# Fitting an antibody to the helices of a bAvd-like protein

An isoleucine lies on the surface of a helix, a greasy side chain among lysines, an arginine and several acids. It marks our site on the target, a bAvd-like domain-containing protein from Eubacteriales.

The target sequence: MQQEKFKVIGYIRNLINNVDKNLENFPKKDIEIKNRIRNSSYDLLELAYEANTTEDDGIKISIINKCIAKAKIIDFLVNLSYEKQIINNKRYIKFGESIDEIIKYLVGWKKSIKNQ

The starting antibody Fv: VH: DVQLQESGPSLVKPSQTLSLTCSVTGDSISNKLGSWIRKFPGNRLEYMGFVYRGRLISYNPSLKSRISITRDTSKNQYYLDLNSVTTEDTATYYCANKIPAYWGQGTLVTVSA VL: DIVLTQSPATLSVTPGNSVSLSCRASQSVGNYLHWYQQKSHESPRLLIKYATTLESGIPSRFSGSGSGTDFTLSINSVETEDFGMYFCQQTDSDPWTFGGGTKLEIK

This is the structural model for those sequences.
Amino acid sequence: MQQEKFKVIGYIRNLINNVDKNLENFPKKDIEIKNRIRNSSYDLLELAYEANTTEDDGIKISIINKCIAKAKIIDFLVNLSYEKQIINNKRYIKFGESIDEIIKYLVGWKKSIKNQ
Amino acid sequence: DVQLQESGPSLVKPSQTLSLTCSVTGDSISNKLGSWIRKFPGNRLEYMGFVYRGRLISYNPSLKSRISITRDTSKNQYYLDLNSVTTEDTATYYCANKIPAYWGQGTLVTVSA
Amino acid sequence: DIVLTQSPATLSVTPGNSVSLSCRASQSVGNYLHWYQQKSHESPRLLIKYATTLESGIPSRFSGSGSGTDFTLSINSVETEDFGMYFCQQTDSDPWTFGGGTKLEIK
Repeated sequence: MQQEKFKVIGYIRNLINNVDKNLENFPKKDIEIKNRIRNSSYDLLELAYEANTTEDDGIKISIINKCIAKAKIIDFLVNLSYEKQIINNKRYIKFGESIDEIIKYLVGWKKSIKNQ
Repeated sequence: DVQLQESGPSLVKPSQTLSLTCSVTGDSISNKLGSWIRKFPGNRLEYMGFVYRGRLISYNPSLKSRISITRDTSKNQYYLDLNSVTTEDTATYYCANKIPAYWGQGTLVTVSA
Repeated sequence: DIVLTQSPATLSVTPGNSVSLSCRASQSVGNYLHWYQQKSHESPRLLIKYATTLESGIPSRFSGSGSGTDFTLSINSVETEDFGMYFCQQTDSDPWTFGGGTKLEIK
């Protein structure tokens, strides 16, 4: 229960670090994709913190759903980057697994609130 | 929790095709990397190959002409086909999910005349 | 293929003592190096991912260090449940490869 929200925040912070370190060589024509990945990862962390500090369970669940939507758009942008051959196989897999893990823990966090 | 279970024949004759199924429960395979790994007698591990999201497939070059890895997301299963087996293919076969790998229980396959 | 050389092949230790297991790659794998434990009659279990990150649910007596070509798995105060095989794996370059393993056994 507490473990789920602690894990998801840690995973999101790790995603941000990986974006900063590993999404470097975007062509100028595609730089907006990179910027959107970075900015969406910041938004995701902000939303996760907002959910964590919100006491009303209904509002908390609504914010967690926004986290999930934000994680899904990051996943789409990573897939697009791979389709355009901007990122290689190992980075594609690493980011995809990271995002999948974040969504898993967000869903688990939401379920833990509903079972209270 | 996610569970992986290999199934298929435990004995295969030389020159035949080894076919294994990996059934995954507790989570969807749609966005996960699925792989096959085998452990030979003597504890040597070989990474056979993987499939990721149905668009990225990679095979160990030593097996490339003989191996096929596929999946069915509606059944939540991965599949291994290894053609033209010999006694050197005798091993414990594992399916695995994600990278780094989370391993199934393993199934011993003996190739013997 | 990237060759991962694990040493020693066998390591005998008295429970309570600390040990270090080595994995050396034939070329740099960055931090794309992972450690697994396999006990007798069990499937491998992930211990450390990306050289240094402890997997959830793994005791804190396990730690990983290194990058590039030289990697170490450390076990502080070995417990009886820690005996078994330890494998490193690289996922930097195709084909992904494993080390030959280190057997950790009671002295």

HC and LC denote the antibody's heavy and light chains, each numbered sequentially, not by an antibody scheme. That isoleucine is target I93, and HC L33, F50, Y52, L56 and I99 gather around it with LC W96. Nearby, the LC faces the target's basic K90, R91 and K94, while the HC reaches its acidic D75, E83 and D100.

Each variant is made from, and compared with, the best design so far, called the template. All structures and binding effects here are computed: they may be plausible, but none has been measured.

## Aromatic residues around target I93 and K94

HC F50->R is predicted to be severely deleterious. The phenylalanine, in CDR-H2, rests against target I93, and with arginine there the complex cannot be modelled reliably. A charged group is probably a poor neighbour for a side chain that offers only hydrocarbon.

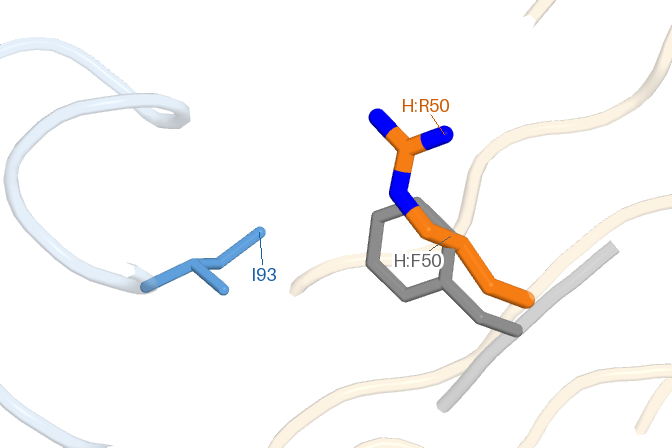
HC F50->R beside target I93, with the old side chain in gray, the new one in orange and the target in blue. Dashes in these pictures mark polar contacts in a single prediction; a bond that most other predictions lack is treated as absent in the text.

With LC Y50->E, predicted affinity falls. The CDR-L2 tyrosine lies against target K94, whereas glutamate forms a salt bridge with it, and LC Y32 gains a hydrogen bond to target R91. Lysine has a long hydrocarbon stem as well as a charge, and pairing with the charge apparently does not replace what tyrosine supplies.

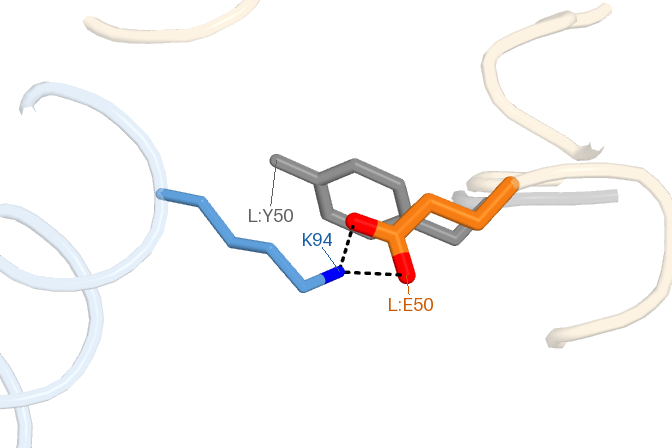
LC Y50->E next to target K94.

The CDR-H1 pair HC N31->R/L33->Y is predicted to be very harmful. In the template, HC N31 only grazes target D100, while HC L33 contacts target I93 and makes a backbone hydrogen bond to target E97. The variant has no dependable binding mode. Tyrosine may crowd the leucine's space, but this pair alone cannot tell us which mutation is responsible.

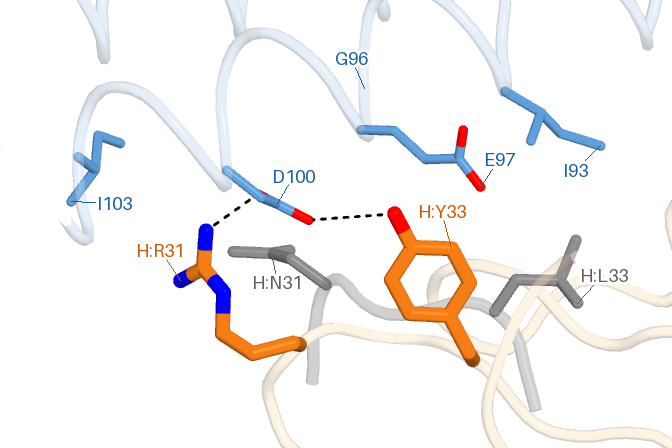
HC N31->R/L33->Y with target I93, G96, E97, D100 and I103.

Predicted affinity drops sharply for HC Y52->G/LC Y50->V. This removes the ring covering target Y92 and I93 along with the one against target K94, and no convincing complex emerges. Losing so much contact surface is a likely cause, though the cost cannot be divided between the mutations.

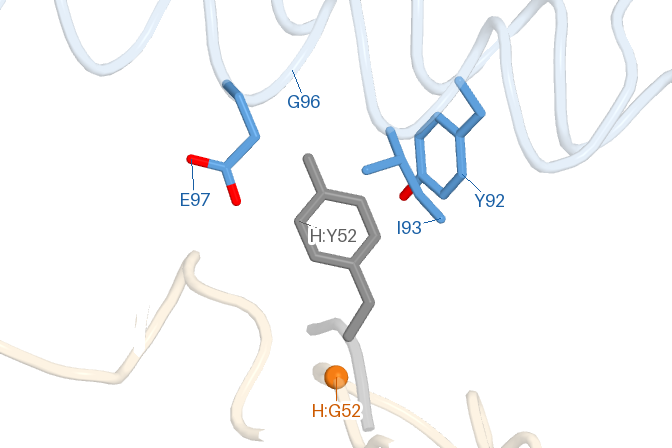
HC Y52->G, with the variant overlaid on the template's pose, near target Y92, I93, G96 and E97.

LC Y50->D is predicted to be damaging. Aspartate is shorter than glutamate and hardly reaches target K94, so the tyrosine's packing is lost without a salt bridge in return. The starting design remains the template.

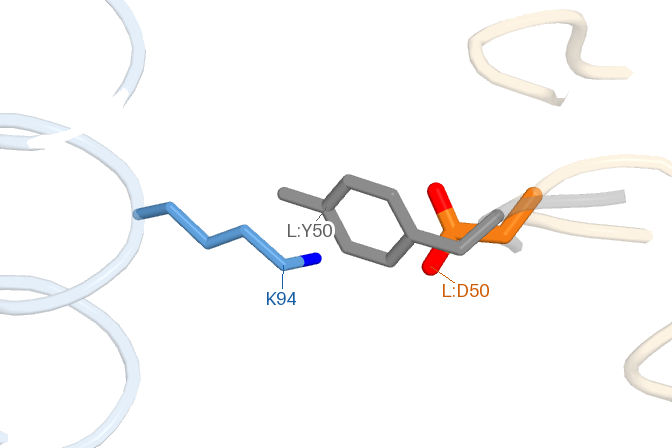
LC Y50->D beside target K94.

## CDR-H2 and its neighbours

HC S58->A is predicted to be beneficial, and becomes part of the template. Neither serine nor alanine keeps a contact with the target from this CDR-H2 position. Elsewhere, HC I99 settles against target E97, LC S56 hydrogen-bonds to target Y105, and LC E55 comes close to the like charge of target E101. A small shift in fit is possible, but the contacts give no clear explanation.

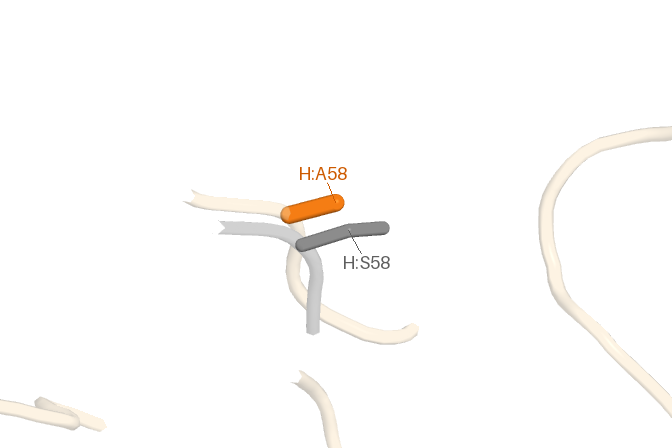
HC S58->A, with no target residue near enough to be drawn.

For HC F50->S/L56->T, predicted affinity falls. The original side chains both contact target I93, with the leucine also meeting target N89, and their small polar replacements hold neither. HC I57 moves against both target residues, but other contacts go, including the salt bridge from LC K49 to target E101. The rearrangement seems not to make up for the thinner hydrophobic cover.

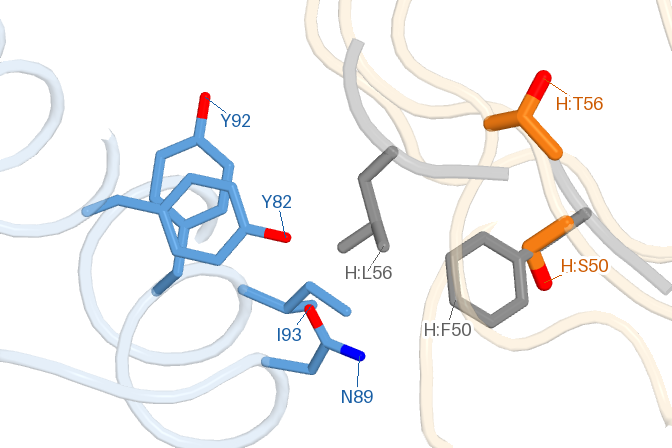
HC F50->S/L56->T with target Y82, N89, Y92 and I93.

LC Y50->F is predicted to be harmful. The ring still lies against target K94, although LC S56 loses its hydrogen bond to target Y105 and LC E55 moves away from target E101. Only a hydroxyl has been removed. Taken with the acidic replacements, this suggests that the position uses both the ring and its polar tip.

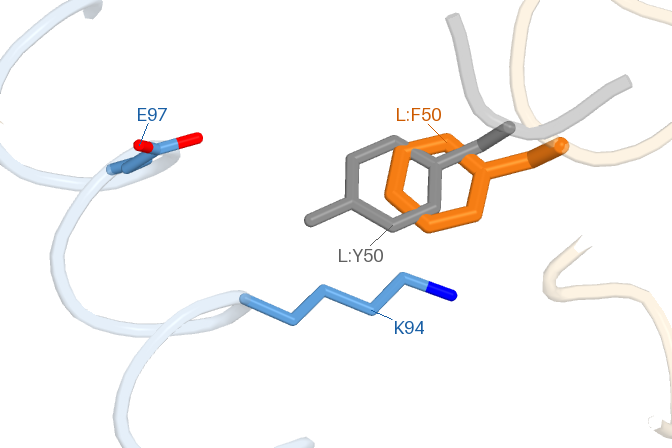
LC Y50->F near target K94 and E97.

## The heavy chain along target Y92 and I93

HC L33->F is predicted to be strongly deleterious. Although larger than leucine, phenylalanine makes only a glancing contact with target I93. HC R53 now reaches target D100 and the backbone of target G96, while HC K32 lets go of target D100 and LC K49 of target E101. Hydrophobicity is evidently not enough: a rigid ring probably has the wrong shape for this space.

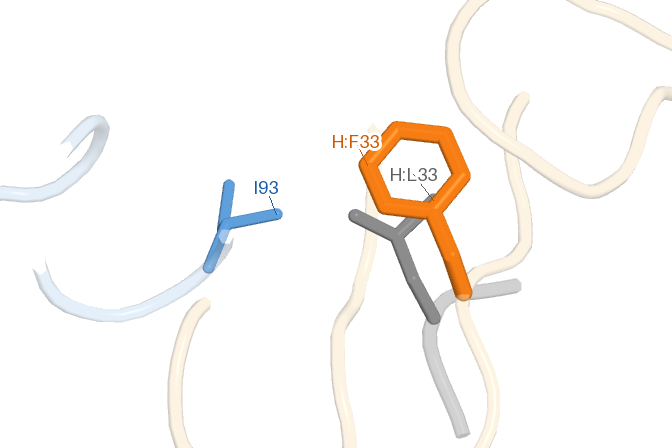
HC L33->F beside target I93.

The combination HC L33->I/R53->G lowers predicted affinity. Isoleucine keeps the contact with target I93, but glycine gives up the arginine's salt bridge to target D75 and hydrogen bond to target N79. Those losses are the more visible explanation, though isoleucine's different branching could also contribute.

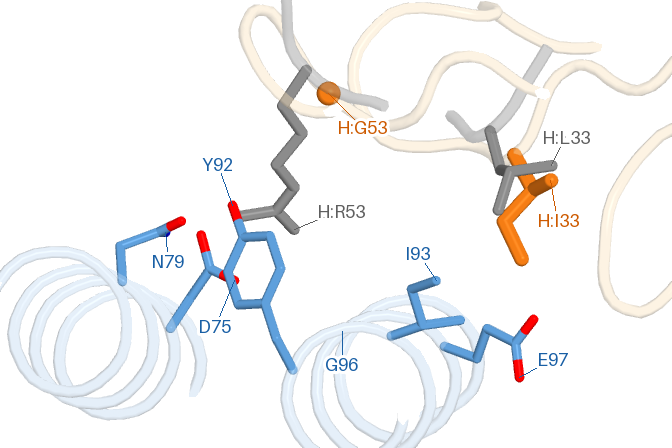
HC L33->I/R53->G with target D75, N79, Y92, I93, G96 and E97.

HC Y52->F is predicted to be highly damaging. Phenylalanine still covers target Y92 and I93, and adds target G96. As with HC L33->F, HC R53 takes over target D100 from HC K32, and LC K49 parts from target E101. The missing hydroxyl may influence how the loops sit, but the ring's own contacts do not account for so large a penalty.

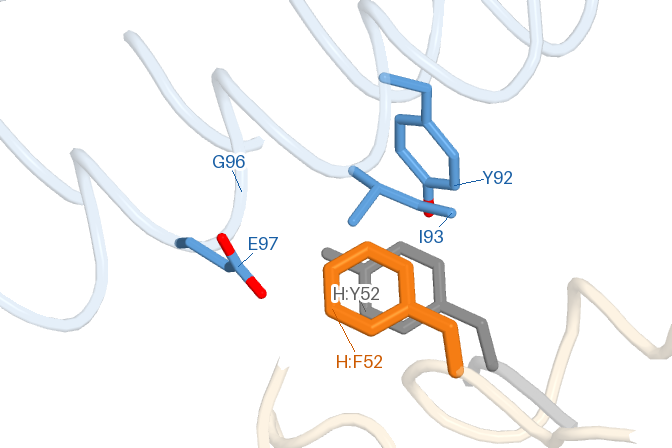
HC Y52->F among target Y92, I93, G96 and E97.

Predicted affinity also falls steeply with HC Y52->H. Histidine offers a smaller, more polar ring in place of the tyrosine against target Y92 and I93, and the model finds no trustworthy arrangement for the complex. Neither ring appears to reproduce tyrosine's combination of size and hydroxyl. The template still carries only HC S58->A.

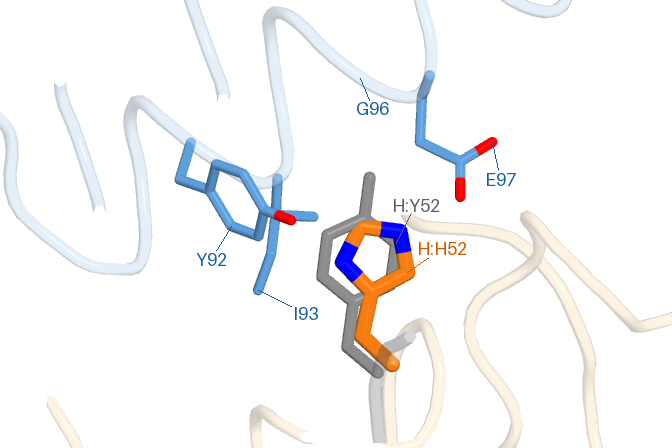
HC Y52->H near target Y92, I93, G96 and E97.

## CDR-H1, CDR-L1 and the charged rim

HC N31->R/LC N31->D is predicted to be advantageous, and both mutations join the template. The HC asparagine has no lasting target contact, whereas arginine forms salt bridges with target D75 and D100. The LC asparagine only brushes target K94, and aspartate pairs with its charge. HC R53 also gains target D100 while releasing target N79.

Each mutation brings a complementary charge to a little-used position, so either or both may help. The result also points to HC L33->Y as the likelier problem in the earlier pair containing HC N31->R.

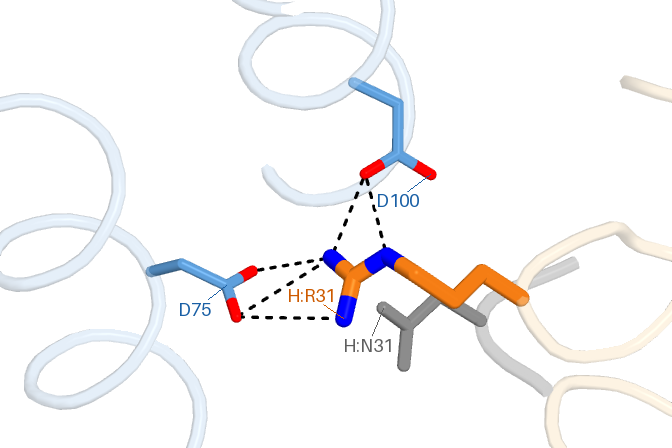
HC N31->R with target D75 and D100.

Predicted affinity rises with LC G30->E/T91->S, which is carried forward. Where glycine made no consistent contact, glutamate forms salt bridges with target K90 and R91. Serine, like threonine before it in CDR-L3, only skims target K90. New hydrogen bonds also link LC Y32 to target R91 and LC Y50 to target E97. The glutamate is the more obvious contributor, but it is not tested alone.

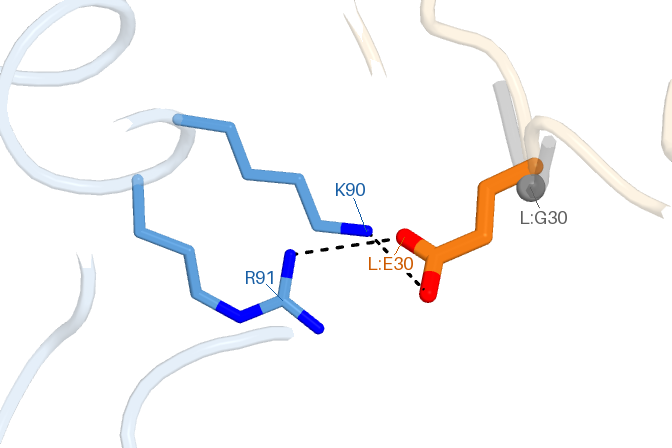
LC G30->E beside target K90 and R91.

LC Y32->E/K49->H is predicted to be deleterious. The tyrosine lies along target K90 and K94 and hydrogen-bonds to target R91, whereas glutamate scarcely meets the lysines despite its opposite charge. In the framework, histidine loses the salt bridge that LC K49 makes with target E101. The bond from LC Y50 to target E97 goes too, and either mutation could be costly.

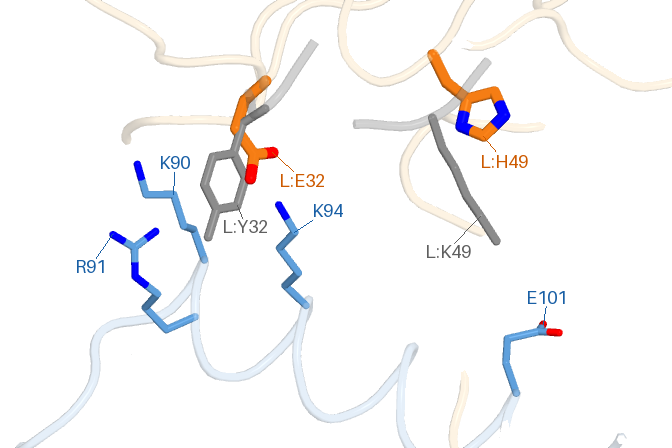
LC Y32->E/K49->H with target K90, R91, K94 and E101.

## CDR-H3 and the flanking loops

HC K98->G/I99->P is predicted to be neutral, so the template is unchanged. By this stage the CDR-H3 lysine has only marginal contact with target E97 and E101, and glycine has none. Proline rests against target E97 as isoleucine does. Little direct contact is given up, which may explain the tolerance.

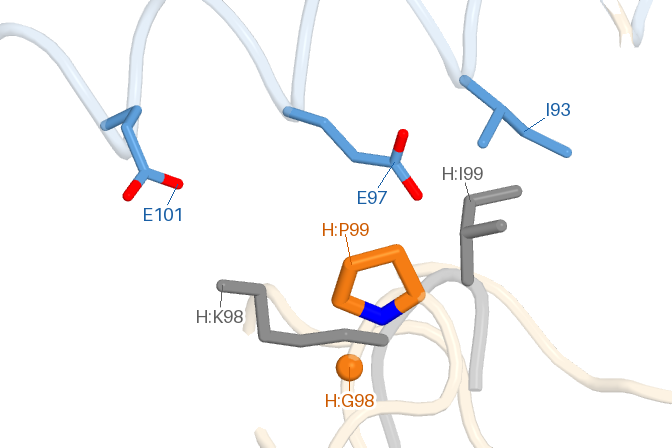
HC K98->G/I99->P near target I93, E97 and E101.

With LC Y32->S, predicted affinity falls. Serine keeps a hydroxyl but retains just a faint contact with target K90, losing target K94 and R91. Hydrogen bonds gained by HC R53 and R55 do not compensate. This single mutation supports the idea that the tyrosine's reach and broad face matter among these basic side chains.

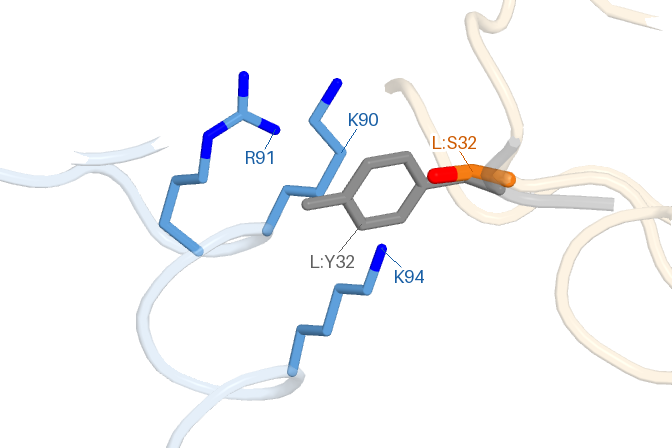
LC Y32->S with target K90, R91 and K94.

HC R53->Y/L56->F is predicted to be harmful. Tyrosine lies against target Y92 but forfeits the arginine's salt bridges to target D75 and D100, and HC R31 loses target D100 as well. Phenylalanine keeps the leucine's contacts with target N89 and I93 and extends to target Y82 and Y92. The extra packing seems not to repay the lost charge pairing, though the phenylalanine's own effect is unknown.

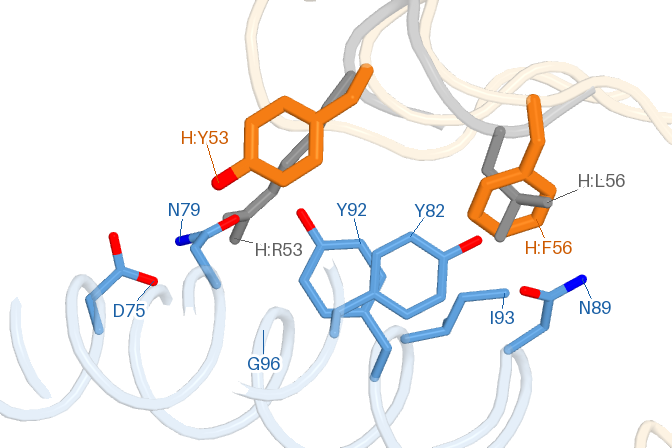
HC R53->Y/L56->F among target D75, N79, Y82, N89, Y92, I93 and G96.

## What this surface asks of a binder

The best design overall carries HC N31->R/S58->A and LC G30->E/N31->D/T91->S. Its interface is modelled with confidence, and its predicted binding is far better than that of the starting antibody.

Its sequence: VH: DVQLQESGPSLVKPSQTLSLTCSVTGDSISRKLGSWIRKFPGNRLEYMGFVYRGRLIAYNPSLKSRISITRDTSKNQYYLDLNSVTTEDTATYYCANKIPAYWGQGTLVTVSA VL: DIVLTQSPATLSVTPGNSVSLSCRASQSVEDYLHWYQQKSHESPRLLIKYATTLESGIPSRFSGSGSGTDFTLSINSVETEDFGMYFCQQSDSDPWTFGGGTKLEIK

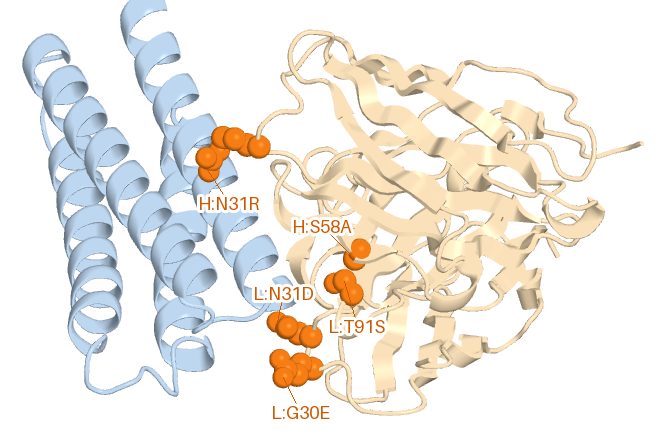
The whole final complex, with the target in pale blue, the binder in pale orange and side chains that differ from the start as orange spheres.

The predictions favor a close-fitting hydrophobic centre around target I93, formed by HC L33, F50, Y52 and L56 with LC W96. Leucine suits HC position 33 better than a ring, and tyrosine is preferred at HC position 52 even over phenylalanine. LC Y32 and Y50 are best kept as tyrosines, with their rings against the target's lysines and their hydroxyls available to target R91 and E97.

Around that centre, the predictions favor complementary charge. HC R31 and R53 meet target D75 and D100, HC R55 meets target E83, and LC K49 meets target E101. Acidic LC E30, D31 and D92 answer the target's K90, R91 and K94. Alanine is favored at HC position 58 for unclear reasons, while HC positions 98 and 99 allow some freedom.

The changes to avoid, by these predictions, are charged or small polar residues in the hydrophobic centre, the loss of HC R53, and trading a well-seated tyrosine for an acid. New charges look most useful at rim positions that otherwise do little.